How does a protein grip a row of helices whose surface mixes charged groups, polar amides and greasy side chains? Each partner must shed water to meet the other, and each kind of group needs different compensation. That is the problem posed by this site on an LprI family lysozyme inhibitor from Enterobacteriaceae, and the binder facing it is a nanobody. None of these binders was made or tested; every structure and every effect on binding is a prediction.

The target sequence is: MTSPPPDEEYRIADTKLNDIWKKLPFEKRKFLIPSQRKWIKKQAICNQDMQCLIDMTNKRIIELESENEK

The starting nanobody is: QVQLQESGGGLVQAGGSLRLSCAASGTISSIELMGWYRQAPGKEREFVATIDIEGDTTYADSVKGRFTISRDNAKNTVYLQMNSLKPEDTAVYYCAVILSPVSARQYWGQGTQVTVSS

This is the structural model for those sequences.
Amino acid sequence: MTSPPPDEEYRIADTKLNDIWKKLPFEKRKFLIPSQRKWIKKQAICNQDMQCLIDMTNKRIIELESENEK
Amino acid sequence: QVQLQESGGGLVQAGGSLRLSCAASGTISSIELMGWYRQAPGKEREFVATIDIEGDTTYADSVKGRFTISRDNAKNTVYLQMNSLKPEDTAVYYCAVILSPVSARQYWGQGTQVTVSS
């Protein structure tokens, strides 16, 4: 079985990030909004480079999972 | 979904100015980031400028001092004022938006041609 195409891999990563975010308590999401906005600006510079988008999304997933564990 | 419509492109002499507009419509609660990108024939698309919901801007080095991005949140519209245009600015300019603080998924317009003659 082959890996999904890069745009599908990105959609999977994006969906996972959104799922983690929804599971965070509301007050933690509110506290994290400024950092999410900074993250979005960095991601926007990826210029539709799918690997750049995938990598930065996976990194953010790990960061948010760490926040949820605390 | 979101529909983006660019306008304001055209043919202009070097040293001239153009103002691009891009209106977002559809089911939109808010727009976290709005931006402009460009693609010249045979080249990869490149970042030009972004403006976030708080009004903070970021520019590519090649356009700093010449281009100004702004937004009108009530109209869900982003603008790009392009001054001191050079032939190297010739490209299709694309509007893009990000709707959510938790997704970098971009929604793109169809593009508007800017041609700068020497």
């Amino acid at each position: 079985m082959t890996s999904p195409p890069p745009d599908e891999e990105y959609r999977i990563a994006d969906t996972k990030l959104n799922d983690i975010w929804k599971k965070l308590p509301f007050e933690k999401r509110k506290f994290l909004i400024p950092s999410q906005r900074k993250w979005i600006k960095k991601q926007a510079i990826c210029n539709q480079d799918m690997q750049c988008l995938i990598d930065m999304t996976n990194k953010r997933i790990i960061e948010l999972e760490s926040e949820n564990e605390k | 979904q979101v529909q983006l419509q660019e306008s304001g492109g055209g043919l202009v002499q070097a040293g001239g100015s153009l103002r691009l507009s891009c209106a977002a419509s559809g089911t939109i609660s808010s727009i976290e980031l709005m931006g402009w990108y460009r693609q010249a024939p045979g080249k990869e698309r490149e970042f030009v400028a972004t403006i976030d919901i708080e009004g903070d801007t970021t520019y590519a080095d090649s356009v700093k001092g010449r281009f100004t991005i702004s937004r009108d949140n009530a109209k869900n519209t982003v603008y790009l004022q392009m001054n001191s245009l050079k032939p190297e600015d010739t490209a299709v300019y694309y509007c893009a938006v990000i709707l959510s603080p938790v997704s970098a998924r971009q929604y793109w317009g169809q593009g508007t041609q800017v041609t700068v003659s020497s």

Residues are numbered sequentially along each chain, without an antibody numbering scheme. Each step makes a mutation in the template, the best design so far, and is judged against it.

The nanobody's Ala104, in the CDR3 loop, packs against the target's Gln43 and hydrogen-bonds through its backbone to Tyr10. Is it true that glycine in place of Ala104 would impair predicted recognition? No, predicted recognition stays steady, and the template is unchanged. Glycine keeps the Tyr10 bond and trades the Gln43 packing for a backbone hydrogen bond, while the binder's Pro101 loses contact with Ile33. The gains and losses seem to cancel.

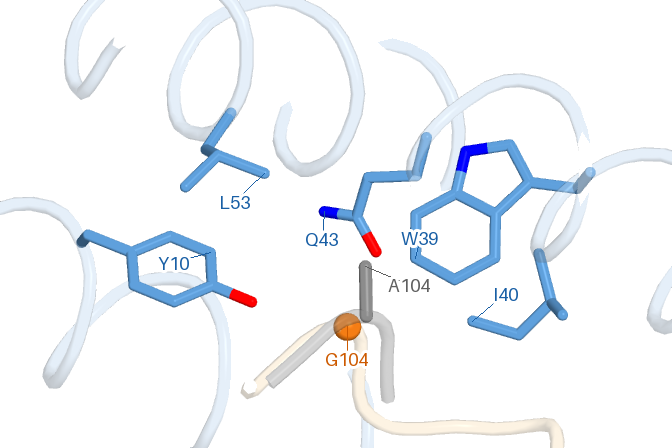
Glycine (orange) in place of Ala104 (gray), with the target's Tyr10, Trp39 and Gln43 among the residues in blue. Only one of the repeated predictions is pictured each time, with dashes for its possible hydrogen bonds; only those that persist from model to model count as bonds in the text.

Pro101, also in CDR3, packs on the target's Ile33 and makes a backbone hydrogen bond to Gln36. With phenylalanine in place of Pro101, would the modelled binder hold on more firmly? No, about as firmly as before, so proline stays. The ring keeps those contacts and adds packing on Trp21, Gln36 and Arg37. The contacts do not explain why this brings no gain.

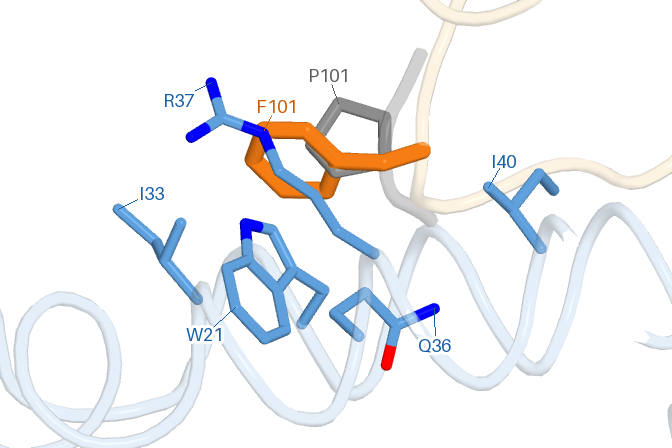
Phenylalanine in place of Pro101, beside the target's Trp21, Ile33, Gln36 and Arg37.

The neighboring Ser100 only grazes the target's Asn18 and Ile40. True or false: tyrosine in place of Ser100 would favor predicted binding? False; it is predicted to disfavor binding and is dropped. The variant has no reliable modelled placement, so its contacts are unknown. A large ring may be hard to accommodate in this part of the loop.

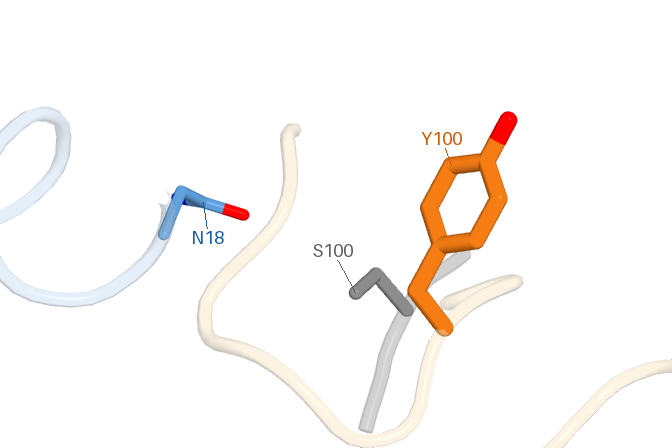
Tyrosine in place of Ser100, near the target's Asn18.

In CDR1, Glu32 forms a salt bridge with the target's Arg37. If the template acquires arginine in place of Glu32, which way does predicted binding move? Sharply downward, and the mutation is discarded. No trustworthy arrangement of the complex emerges. The likely cause is charge reversal, which turns an attraction to Arg37 into a repulsion.

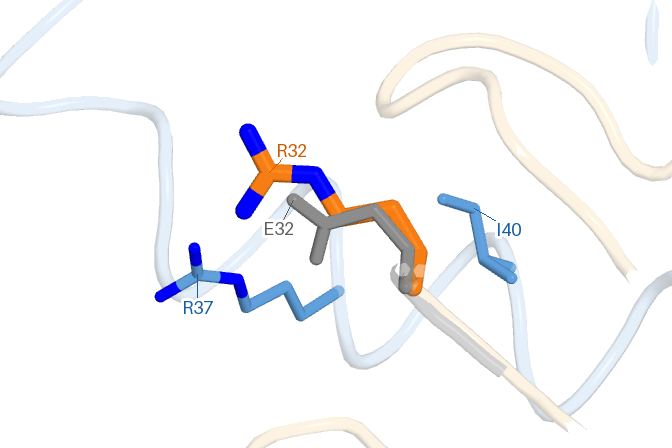
Arginine in place of Glu32, overlaid on the template's pose, with the target's Arg37 and Ile40.

Back in CDR3, Ser100 still lies at the edge of contact with Asn18 and Ile40. Would ordering valine in place of Ser100 give a better predicted binder? No, a worse one is expected, so serine remains. Again the docking is uncertain. Valine is much smaller than tyrosine, which suggests that even modest bulk, or the loss of serine's hydroxyl, is unwelcome.

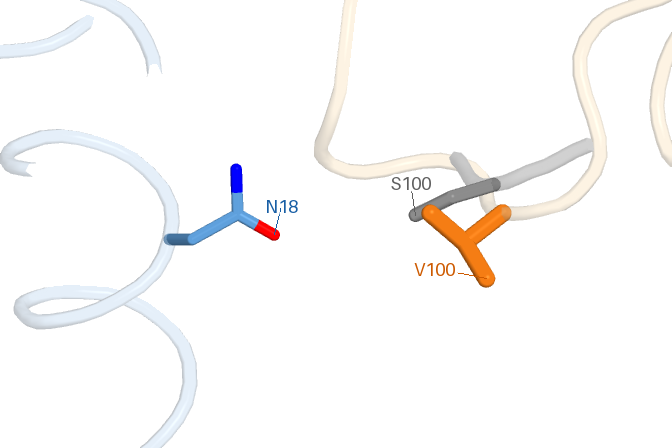
Valine in place of Ser100, near the target's Asn18.

Ile53 in CDR2 packs against the target's Arg37. Is it true that glutamate in place of Ile53 would impair predicted recognition? True, recognition is predicted to suffer, and isoleucine is kept. The model settles on no dependable binding geometry. An acid near arginine sounds attractive, but the binder's Glu32 and Glu54 already pair with Arg37. Another acid may crowd like charges together while giving up nonpolar packing.

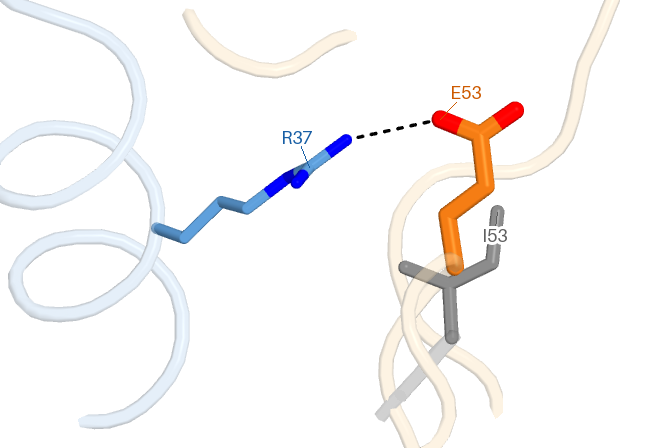
Glutamate in place of Ile53, beside the target's Arg37.

Arg105 in CDR3 bonds through its backbone to the target's Tyr10, and its positive charge sits close to that of Arg11. With leucine in place of Arg105, would the modelled grip be firmer? No, about the same, and the template stands. Leucine removes the like charge, keeps the backbone bond and packs on Tyr10, but the binder's Ala104 loses its packing on Gln43. Relieving that repulsion is apparently not enough.

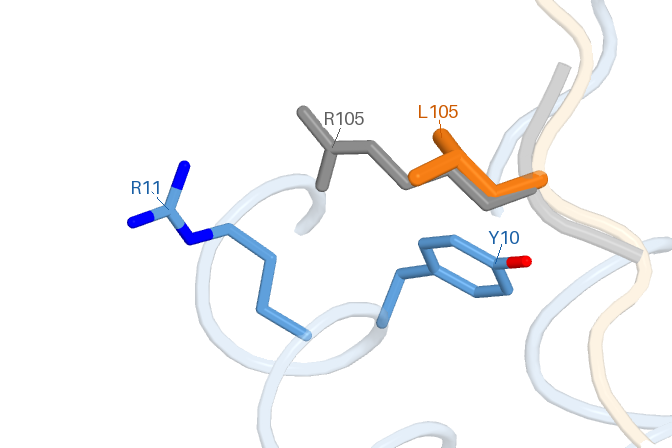
Leucine in place of Arg105, with the target's Tyr10 and Arg11.

Consider again the binder's Ser100, with its faint contact to Asn18 and Ile40. True or false: proline in place of Ser100 would favor predicted binding? False; predicted binding weakens, and proline is rejected. This complex, too, cannot be placed with confidence. Since aromatic, branched and cyclic replacements all fare worse, a small, polar, adaptable residue may be needed to shape the loop.

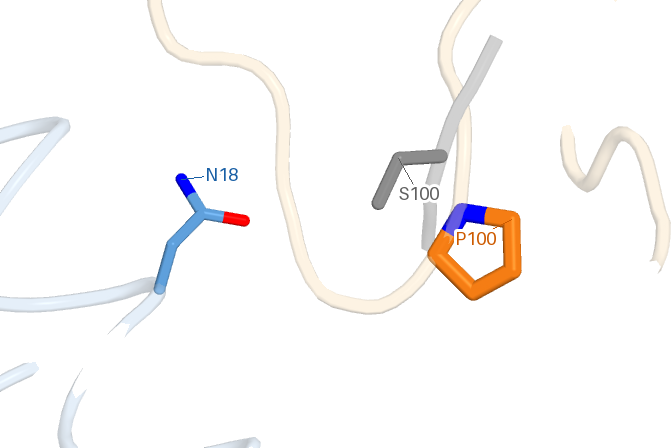
Proline in place of Ser100, near the target's Asn18.

Pro101 rests on the target's Ile33, with its backbone bonded to Gln36. If the template acquires isoleucine in place of Pro101, which way does predicted binding move? Upward, and this variant becomes the template. Isoleucine keeps the backbone bond and packs on Trp21 and Gln36, although the Ile33 contact goes and the binder's Val102 stops packing on Gln36. Phenylalanine touched more residues without benefit, so the fit of a branched aliphatic side chain probably matters more than reach.

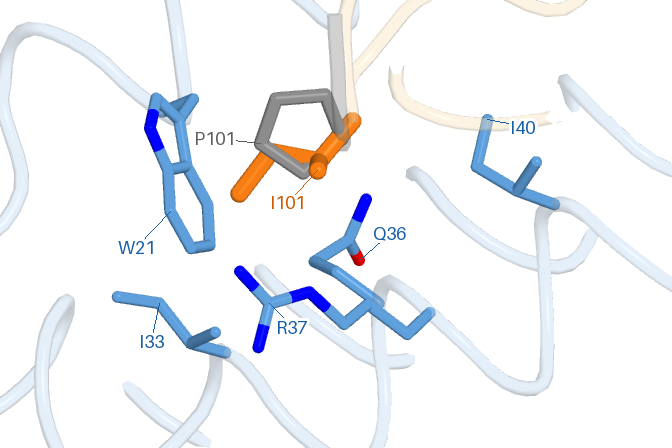
Isoleucine in place of Pro101, among the target's Trp21, Ile33, Gln36 and Arg37.

Gln106 in CDR3 just brushes the target's Ala44 and Gln48. Would ordering phenylalanine in place of Gln106 give a better predicted binder? No, an equivalent one is expected, and glutamine stays. The ring packs on Gln48, but the binder's framework residue Arg45 loses its hydrogen bond to that same residue. One contact seems to be bought with another.

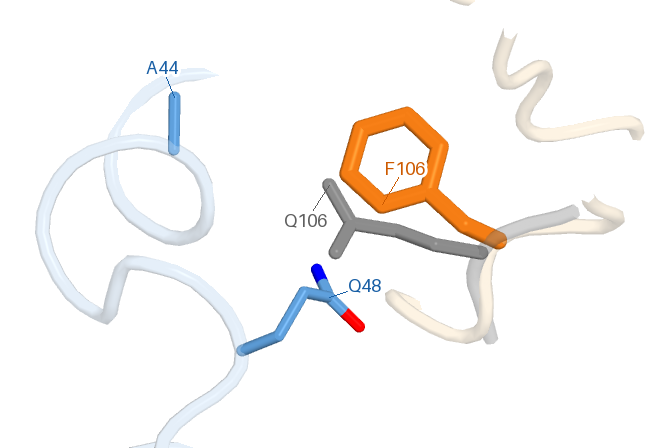
Phenylalanine in place of Gln106, beside the target's Ala44 and Gln48.

The template's Ile101 packs on the target's Trp21 and Gln36 and makes a backbone bond to Gln36. Is it true that alanine in place of Ile101 would impair predicted recognition? True, predicted recognition declines, so isoleucine is retained. The backbone bond survives, but the side-chain packing vanishes, and the binder's Val102 no longer packs on Asn18. A methyl group is probably too short to cover this patch.

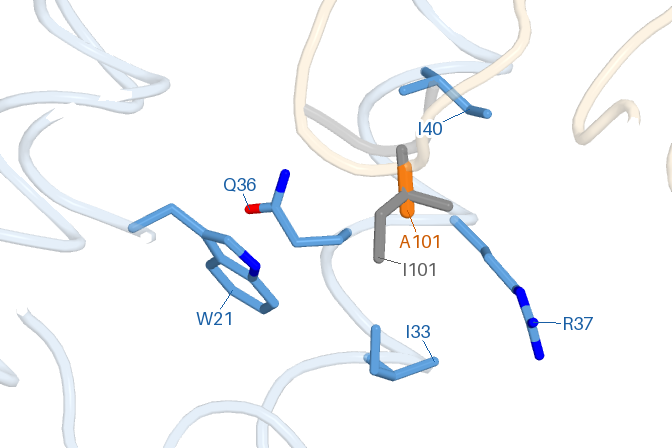
Alanine in place of Ile101, facing the target's Trp21, Ile33 and Gln36.

Ser103 in CDR3 hydrogen-bonds to the target's Asp14. With phenylalanine in place of Ser103, would the modelled binder hold on more firmly? No, less firmly, and the mutation is left behind. The ring packs on Asn18 and the binder's Ile101 reaches Ile33, but the Asp14 bond is gone. So are the backbone bonds from Val102 to the target's Asn18 and from Ala104 to Tyr10, along with Arg45's bond to Gln48. The bulk appears to push the loop out of position.

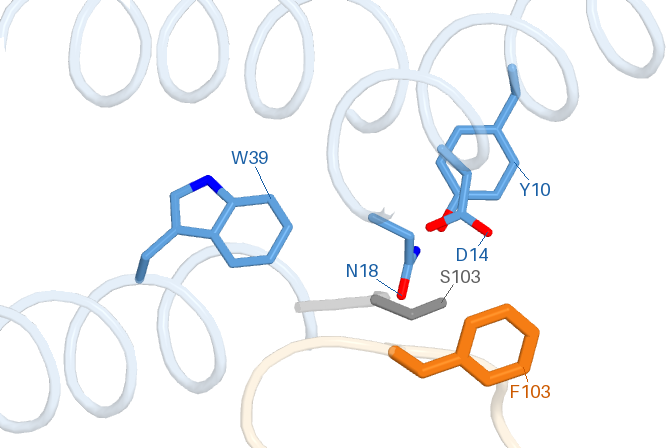
Phenylalanine in place of Ser103, with the target's Tyr10, Asp14 and Asn18.

The template therefore still has Ser103 bonded to the target's Asp14. True or false: tryptophan in place of Ser103 would favor predicted binding? False; it is predicted to disfavor binding, and serine stays. Tryptophan packs on Asp14, Thr15 and Asn18, and Ile101 again reaches Ile33. However, the Asp14 hydrogen bond is lost, as are the backbone bonds from the binder's Val102 to Asn18 and from Ala104 and Arg105 to Tyr10. With either ring, added packing seems a poor exchange for the loop's hydrogen bonds.

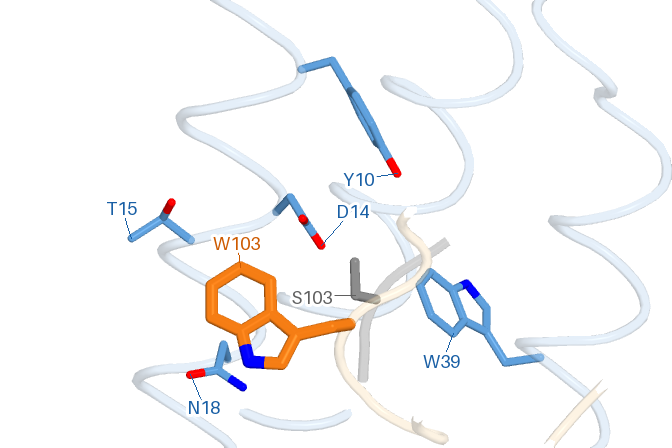
Tryptophan in place of Ser103, with the target's Tyr10, Asp14, Thr15 and Asn18.

Val102 in CDR3 packs on the target's Asn18 and Trp21, and its backbone bonds to Asn18. If the template acquires tyrosine in place of Val102, which way does predicted binding move? Downward, so valine is kept. Tyrosine packs on the same residues but loses the backbone bond. The larger side chain may hold the main chain too far from its partner.

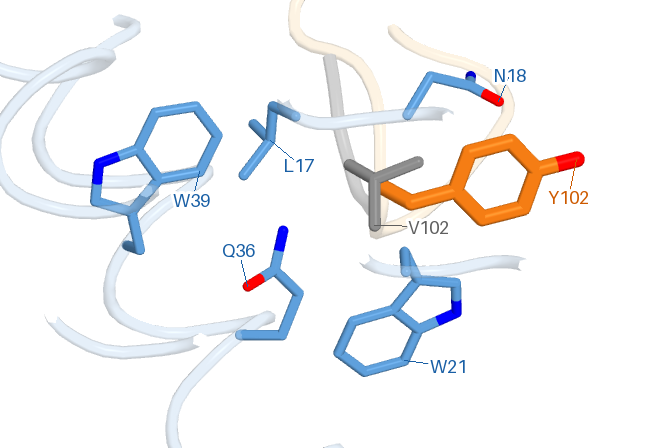
Tyrosine in place of Val102, among the target's Leu17, Asn18, Trp21 and Gln36.

Thr58 in CDR2 makes no lasting contact with the target. Would ordering serine in place of Thr58 give a better predicted binder? No, an equivalent one is expected, and the template is unaltered. Serine makes no lasting contact either. Elsewhere, the binder's Phe47 gains a backbone bond to the target's Asn47 and Val102 packs on Gln36, but these distant shifts seem to count for little.

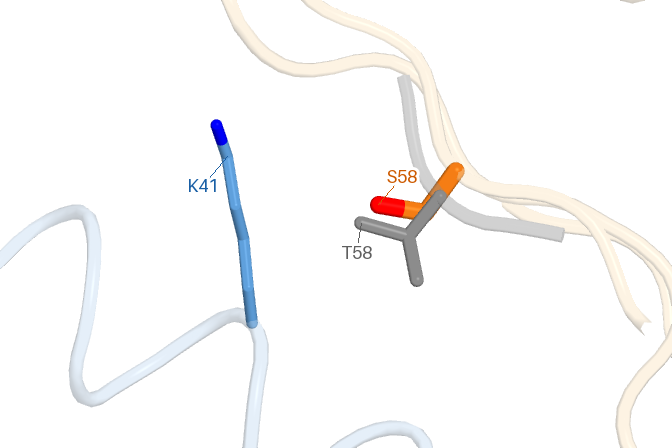
Serine in place of Thr58, with the target's Lys41.

In the present template, Arg105 engages the target through a backbone bond to Tyr10. Is it true that threonine in place of Arg105 would impair predicted recognition? Not true; recognition is predicted to improve, and this becomes the template. Threonine keeps the backbone bond and adds a side-chain hydrogen bond to Tyr10. The binder's Ile101 gains packing on Ile33 and Val102 on Gln36, while framework Tyr37 leaves Asn47. Leucine also removed the charge, on an earlier template and without benefit, so the hydroxyl is the likelier source of the gain.

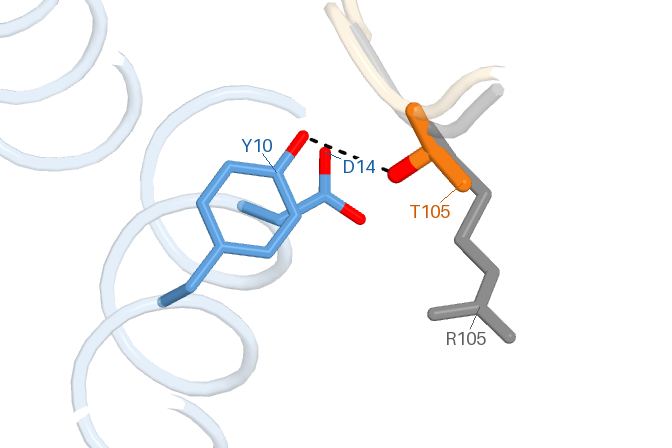
Threonine in place of Arg105, with the target's Tyr10 and Asp14.

Val102 now packs on the target's Asn18, Trp21 and Gln36, keeping its backbone bond to Asn18. With aspartate in place of Val102, would the modelled grip be firmer? No, far less firm, and the mutation is discarded. Aspartate still touches Asn18 and Trp21, but bonds to Asn18 through its side chain instead and loses Gln36. The loop's contacts shift: Ile101 meets the target's Arg37, Ala104 and Thr105 bond to Asp14, and Thr105 loses its side-chain bond to Tyr10. Burying a charge beside Trp21 probably costs more than the new contacts repay.

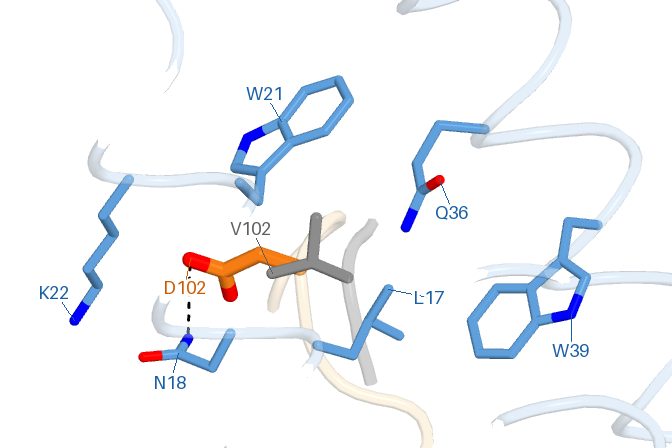
Aspartate in place of Val102, among the target's Leu17, Asn18, Trp21 and Gln36.

In this template, Gln106 hydrogen-bonds to the target's Gln43 and Gln48 and packs on Gln43. True or false: arginine in place of Gln106 would favor predicted binding? True, predicted binding improves, and the mutation is adopted. Arginine keeps the Gln43 contacts and exchanges the Gln48 bond for one to the backbone of Asn47. The binder's Phe47 gains a backbone bond to Asn47, while Trp108 stops packing on Gln48. A long hydrogen-bond donor seems to suit this polar edge, offering something the earlier phenylalanine could not.

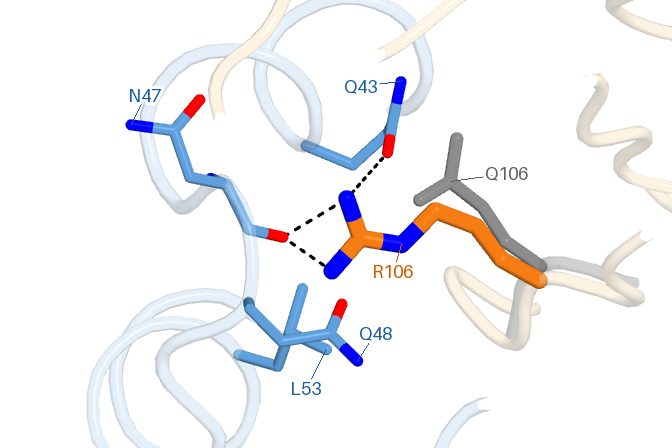
Arginine in place of Gln106, with the target's Gln43, Asn47 and Gln48.

The best design overall carries isoleucine in place of Pro101, threonine in place of Arg105 and arginine in place of Gln106. It is predicted to bind far better than the starting nanobody, and its interface is modelled with confidence.

Its sequence is: QVQLQESGGGLVQAGGSLRLSCAASGTISSIELMGWYRQAPGKEREFVATIDIEGDTTYADSVKGRFTISRDNAKNTVYLQMNSLKPEDTAVYYCAVILSIVSATRYWGQGTQVTVSS

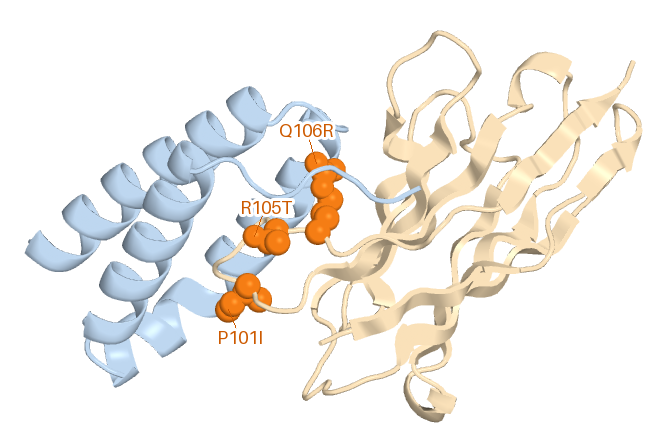
The whole final complex, with the target pale blue, the binder pale orange and the side chains that differ from the start as orange spheres.

What, then, does this target want? The predictions favor a CDR3 that combines compact nonpolar packing with intact backbone hydrogen bonds to the target's Tyr10, Asn18 and Gln36. In the binder, that means isoleucine at 101 and valine at 102 against Trp21 and Gln36, small hydroxyl side chains at 103 for Asp14 and at 105 for Tyr10, and arginine at 106 reaching Gln43 and the Asn47 backbone. Serine is preferred at 100, although it makes little contact, while positions 58 and 104 tolerate the small changes tried.

Around the target's Arg37 and Lys41, the modelled interface uses the binder's acidic Asp52, Glu54 and Asp56, with nonpolar Leu33 and Ile53 packing alongside. Glu32 is best left acidic, even though its salt bridge is not seen in the final model. The predictions argue against a positive charge at 32, an acid at 53 or 102, a side chain as short as alanine at 101, and aromatic rings at 100, 102 or 103.